Designing a nanobody against a NUDIX protein

Our target is a NUDIX domain-containing protein from Bacillota, and the sequence may cover just one domain of it.

Target sequence: MLEKLQGRKPTLIDMESYRRSAVVIPLMETENGYEVLFEVRAIGLKHQPGEICFPGGGCDRGEMPEAAALREICEELLLSSDQVLLEAPMDIFVSPFNMVIYPYLGTLKSYEGTYSRDEVLEIFTVPLRFFMENEPGIYYNKVYTEPPENFPWDKVRGGYRYRWNTGTYPVLFYEYKDRVIWGITARIMRNTVQLMRAAGWRIE

The site combines strand residues Val40, Gly50, Leu121, Glu122, Arg179 and Val180 with loop residues Ile43, Gly44, Pro49, Tyr115, Arg117, Lys177 and Asp178. Our binder is a nanobody, numbered sequentially rather than by an antibody scheme.

Starting sequence: QVQLVETGGGLVQPGGSLRLSCTASGFSYKIRLMTWYRQAPGKQRELVAVIKTSDGYANYTDSVRGRFTISRDNTKNMVYLQMNSLKPEDTAVYYCNVNTGGSWGQGTQVTVSS

Every structure and every effect on binding here is a prediction, presumably reasonable but never measured. Each candidate is compared with the parent sequence, the best design up to that point.

We begin with tyrosine 29 to glutamate, valine 50 to tryptophan and asparagine 59 to tyrosine. In CDR1, Tyr29 rests on the target's Lys177 and Asp178. In CDR2, Val50 lies against the target's Ile43 and Leu121, and Asn59 against Ile43. Computed binding goes down. No reliable pose emerges, so we cannot assign the loss to any one mutation.

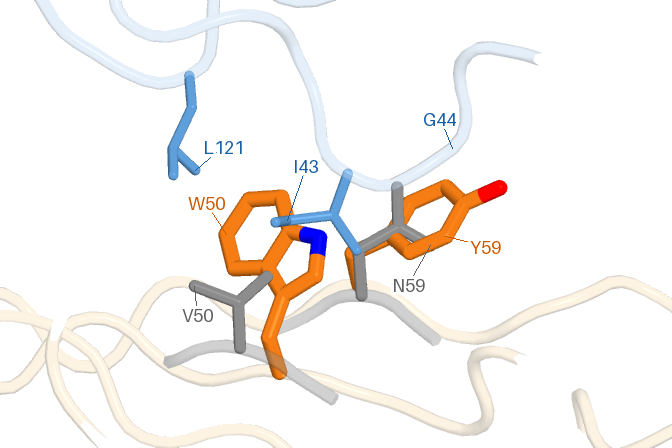
Valine 50 to tryptophan and asparagine 59 to tyrosine near the target's Ile43, Gly44 and Leu121, with old side chains gray, new ones orange and target residues blue. Here and below, any dashes link polar atoms that lie close in one sampled model; the text goes by what most predictions agree on, which may be fewer bonds.

Next is glycine 102 to tyrosine, in CDR3, where the glycine only brushes the target's Asp178 and Val180. Computed binding goes up sharply. The new ring settles on Val180, probably covering nonpolar surface that glycine leaves open, and the gain comes despite a lost hydrogen bond from the binder's Thr100 to the target's Arg179. Tyr102 joins the parent sequence.

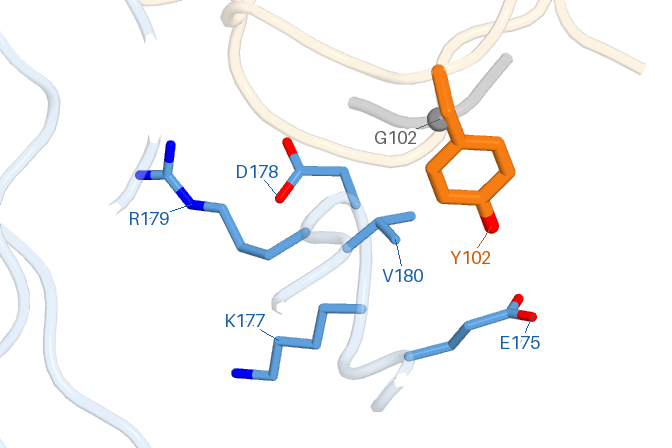
Glycine 102 to tyrosine, with the target's Glu175 and Lys177 through Val180.

Nearby we try asparagine 99 to glycine. The asparagine makes a hydrogen bond to the target's Asp178. Here computed binding goes far down, and the binder has no dependable placement. Losing that bond may be responsible, although glycine could also loosen CDR3.

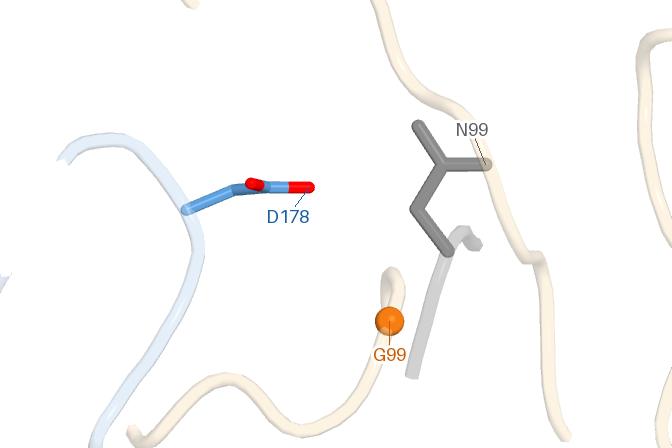
Asparagine 99 to glycine beside the target's Asp178.

Now take tyrosine 29 to serine, which removes the ring lying on the target's Lys177 and Asp178. Computed binding stays about level. Serine makes no lasting contact, suggesting that the ring contributes little despite touching the target. The parent sequence keeps Tyr29.

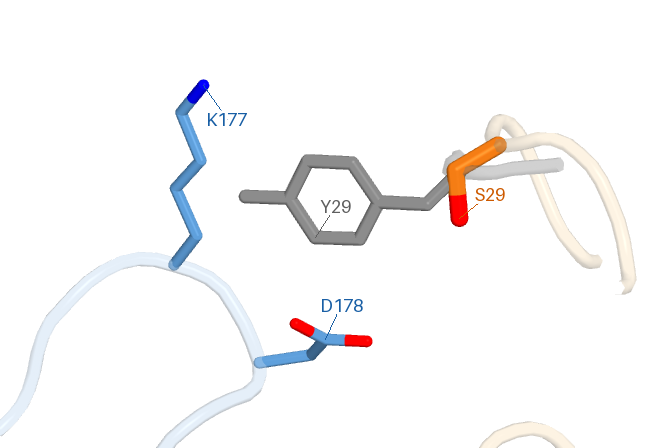
Tyrosine 29 to serine near the target's Lys177 and Asp178.

Another candidate combines arginine 32 to glutamate, asparagine 59 to serine and glycine 101 to serine. Arg32 forms salt bridges with the target's Glu122 and Asp178, close to its positive Arg179. Asn59 meets the target's Ile43, and Gly101 grazes Asp178. Down goes computed binding, by a wide margin, with no convincing pose. Reversing a charge beside two acids is a plausible cause, but it is not tested alone.

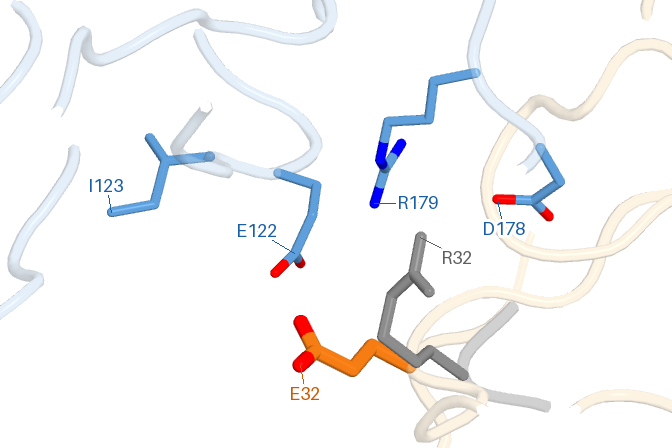
Arginine 32 to glutamate among the target's Glu122, Ile123, Asp178 and Arg179.

In CDR2 we try lysine 52 to tyrosine, aspartate 55 to phenylalanine and tyrosine 57 to glutamate. Lys52 lies against the target's Leu121 and hydrogen bonds to its backbone and to Tyr115. The target's Arg117, near that lysine, pairs with Asp55 and supports Tyr57. Computed binding goes down steeply. The binder moves to a different pose, with Tyr52 on the target's Glu66, Ala88 and Pro89, Glu57 just reaching Pro89, and Phe55 without a steady partner. Together, the mutations seem to dismantle the original hold.

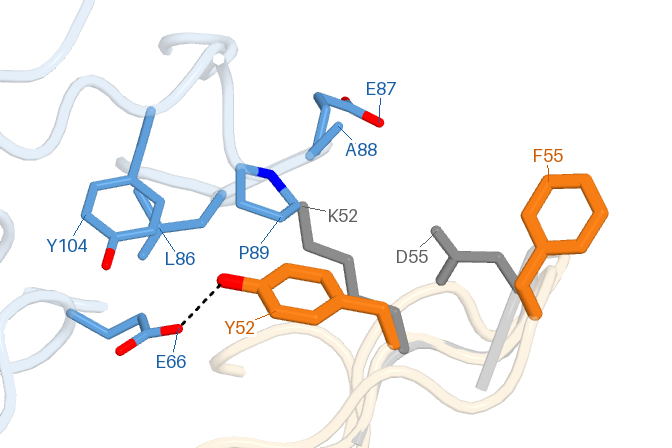
Lysine 52 to tyrosine and aspartate 55 to phenylalanine, binders superimposed, with the target's Glu66, Ala88, Pro89 and Tyr104.

Consider leucine 33 to phenylalanine, lysine 52 to arginine and threonine 100 to valine. Leu33 sits against the target's Leu121 and Glu122, and Lys52 bonds to Tyr115 and the Leu121 backbone. Thr100 skims the target's Val40, Leu121, Glu122 and Arg179. These mutations look conservative, yet computed binding goes a long way down. All three border Leu121, so crowding is conceivable, but there is no trustworthy pose to check.

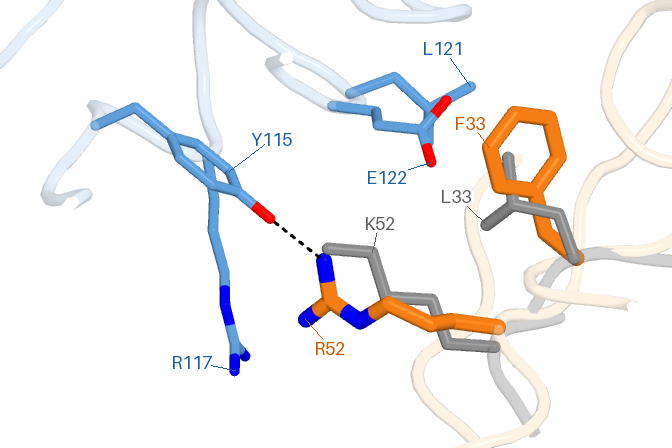
Lysine 52 to arginine and leucine 33 to phenylalanine, with the target's Tyr115, Arg117, Leu121 and Glu122.

Leucine 33 to phenylalanine returns with tyrosine 57 to arginine and tyrosine 102 to glutamate. The old residues touch, respectively, the target's Leu121 and Glu122, its Arg117, and its Val180. Computed binding goes down heavily, and the placement is uncertain. Giving up the ring on Val180 probably hurts, though the other mutations may share the blame.

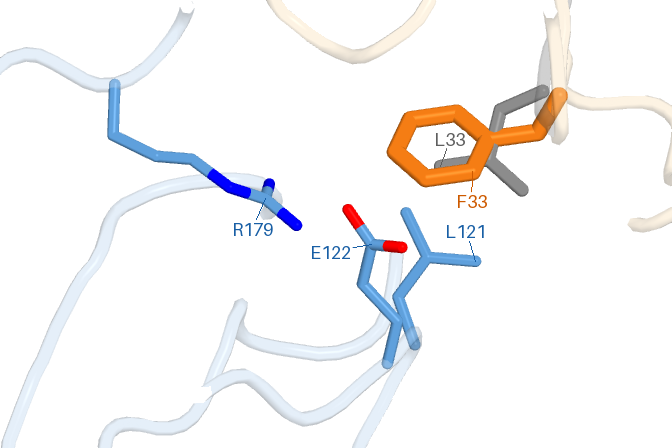
Leucine 33 to phenylalanine, overlaid on the parent's pose, with the target's Leu121, Glu122 and Arg179.

What about tyrosine 57 to serine on its own? The tyrosine lies along the target's Arg117. With this mutation computed binding goes down, and serine finds no stable contact. An aromatic face suits arginine's flat, charged end, and serine is probably too small to replace it.

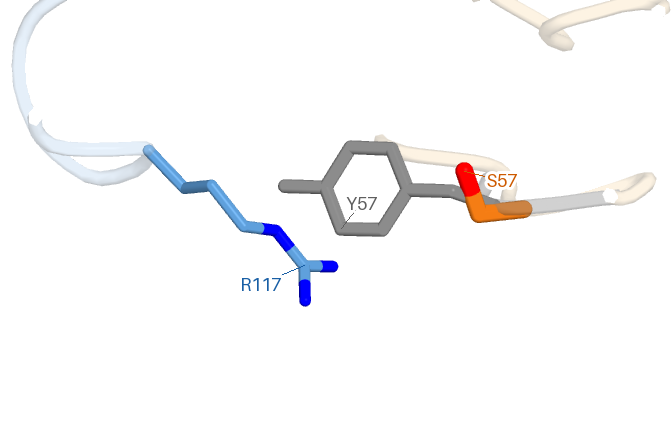
Tyrosine 57 to serine beside the target's Arg117.

We turn to threonine 100 to leucine, where threonine lightly touches the target's Val40, Leu121, Glu122 and Arg179. Computed binding goes up. Leucine makes only light contact itself, with Val40, Gly50 and Leu121, but the binder's framework Leu47 now meets the target's Pro49, and its Thr61 meets Ile43. A nonpolar side chain may seat the binder better on this greasy patch. Leu100 is carried forward.

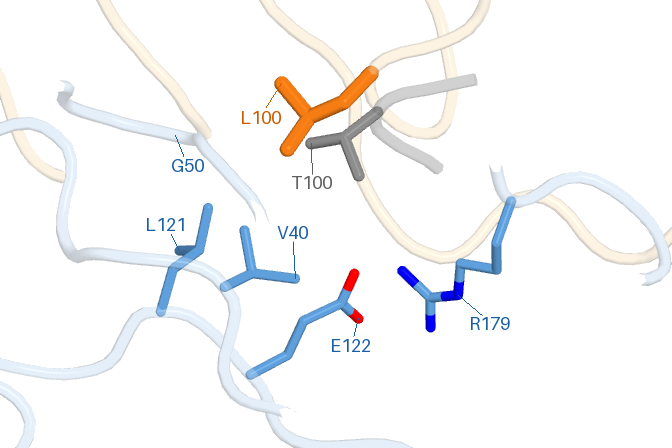
Threonine 100 to leucine, with the target's Val40, Gly50, Leu121, Glu122 and Arg179.

At the same position comes leucine 100 to histidine, replacing the side chain that grazes the target's Val40, Gly50 and Leu121. This sends computed binding far down. Histidine brushes those residues and Glu122, while the binder's Leu33 loses its packing on Leu121. A rigid, polar ring apparently fits poorly here.

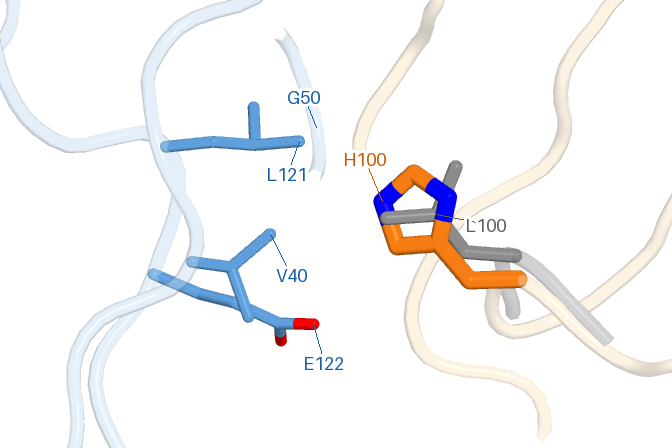
Leucine 100 to histidine, with the target's Val40, Gly50, Leu121 and Glu122.

Then we try tyrosine 57 to aspartate, offering the target's Arg117 an opposite charge in place of the ring it rests on. Computed binding goes down. Aspartate hardly reaches the arginine, and the binder's Asp55 loses its salt bridge to it. As with serine, the likely lesson is that a broad surface matters here, and charge does not substitute.

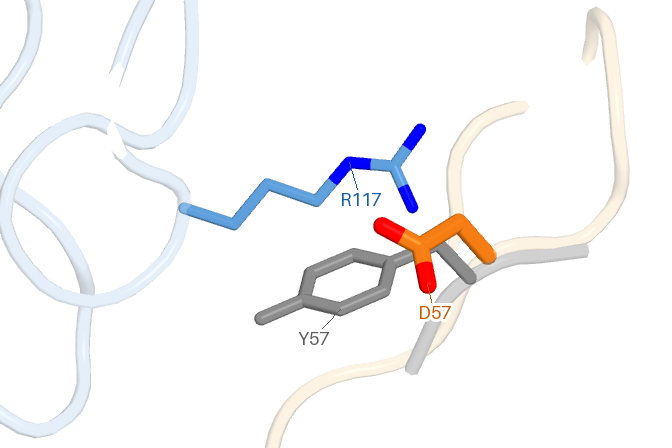
Tyrosine 57 to aspartate beside the target's Arg117.

Valine 50 to tryptophan now appears alone, at the position touching the target's Ile43 and Leu121. We see computed binding go down substantially. Tryptophan keeps only Ile43, and the binder's Leu47, Thr61 and Tyr102 lose their packing on the target's Pro49, Ile43 and Val180. The bulky ring probably wedges the surfaces apart.

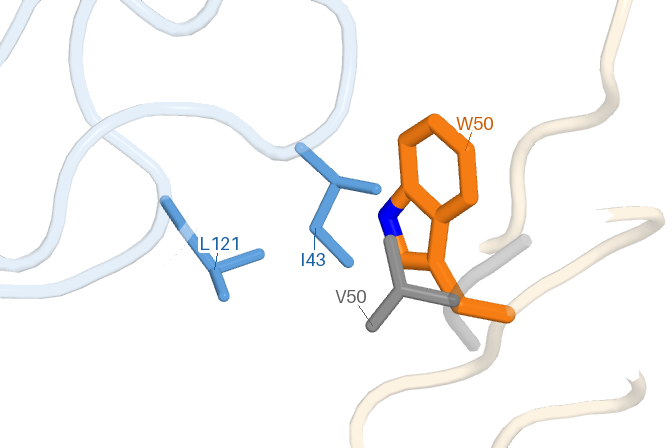
Valine 50 to tryptophan, with the target's Ile43 and Leu121.

Now we combine lysine 52 to arginine, tyrosine 57 to lysine and asparagine 59 to phenylalanine. Lys52 bonds to the target's Tyr115 and Leu121 backbone, Tyr57 lies on Arg117, and Asn59 at this stage only skims Ile43 and Gly44. Computed binding goes down markedly, despite new contacts. Arg52 bonds to the backbone of the target's Val120 and Leu121, Lys57 pairs with Asp118, and Phe59 covers Ala42, Ile43 and Leu121. However, the Tyr115 bond and the binder's Thr61 contact disappear, and Arg52 presses on Arg117. Exchanging a ring for more positive charge around that arginine may outweigh the additions.

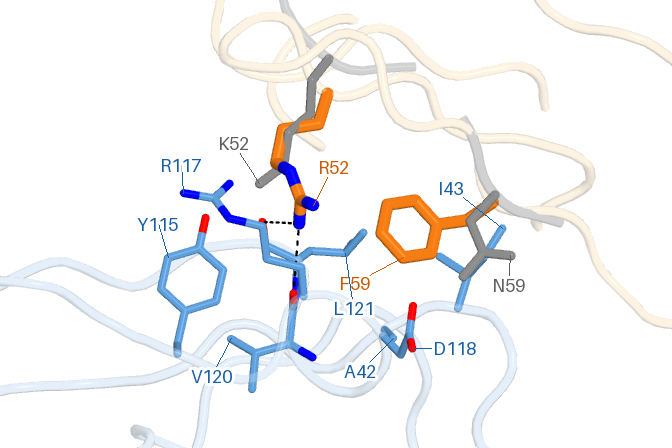
Lysine 52 to arginine and asparagine 59 to phenylalanine, with the target's Ala42, Ile43, Tyr115, Arg117, Asp118, Val120 and Leu121.

Next come leucine 33 to glutamate, tyrosine 57 to tryptophan and asparagine 59 to aspartate. Leu33 rests on the target's Leu121 and Glu122, Tyr57 on Arg117, and Asn59 brushes Ile43 and Gly44. Computed binding goes up, and all three mutations are kept. Trp57 lies on Arg117, and Asp59 packs against Ile43 while the binder's Thr61 lets go of it. Glu33 sits near the like-charged Glu122, which does not explain a gain. The larger ring may help, but no mutation earns individual credit.

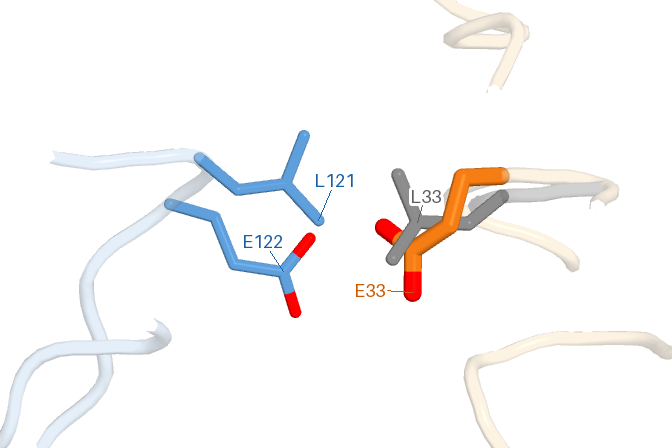
Leucine 33 to glutamate near the target's Leu121 and Glu122.

That candidate is the best overall, carrying Glu33, Trp57, Asp59, Leu100 and Tyr102. Its computed binding is far above the start, and its interface is confidently predicted, with Tyr102 also hydrogen bonding to the backbone of the target's Val180.

Final sequence: QVQLVETGGGLVQPGGSLRLSCTASGFSYKIREMTWYRQAPGKQRELVAVIKTSDGWADYTDSVRGRFTISRDNTKNMVYLQMNSLKPEDTAVYYCNVNLGYSWGQGTQVTVSS

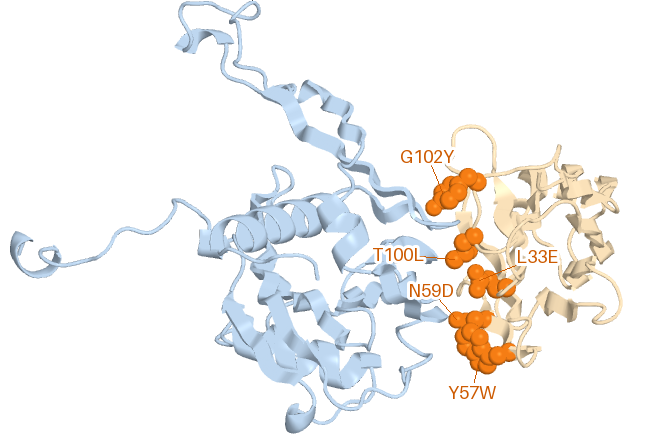
The final complex, with the target pale blue, the binder pale orange and side chains that differ from the start as orange spheres.

So what does this target want? The predictions favor aromatic rings at binder position 102, on the target's Val180, and at 57, on Arg117. They favor leucine at 100, a compact nonpolar residue at 50 against the target's Ile43 and Leu121, and asparagine at 99 for Asp178. Keeping the binder's Arg32, Lys52 and Asp55 for their salt bridges and hydrogen bonds looks sensible, though each was changed only in combination. Position 29 tolerates serine, while the separate values of Glu33 and Asp59 remain unknown. The predictions argue against tryptophan at 50, histidine at 100, glycine at 99 and small polar side chains at 57.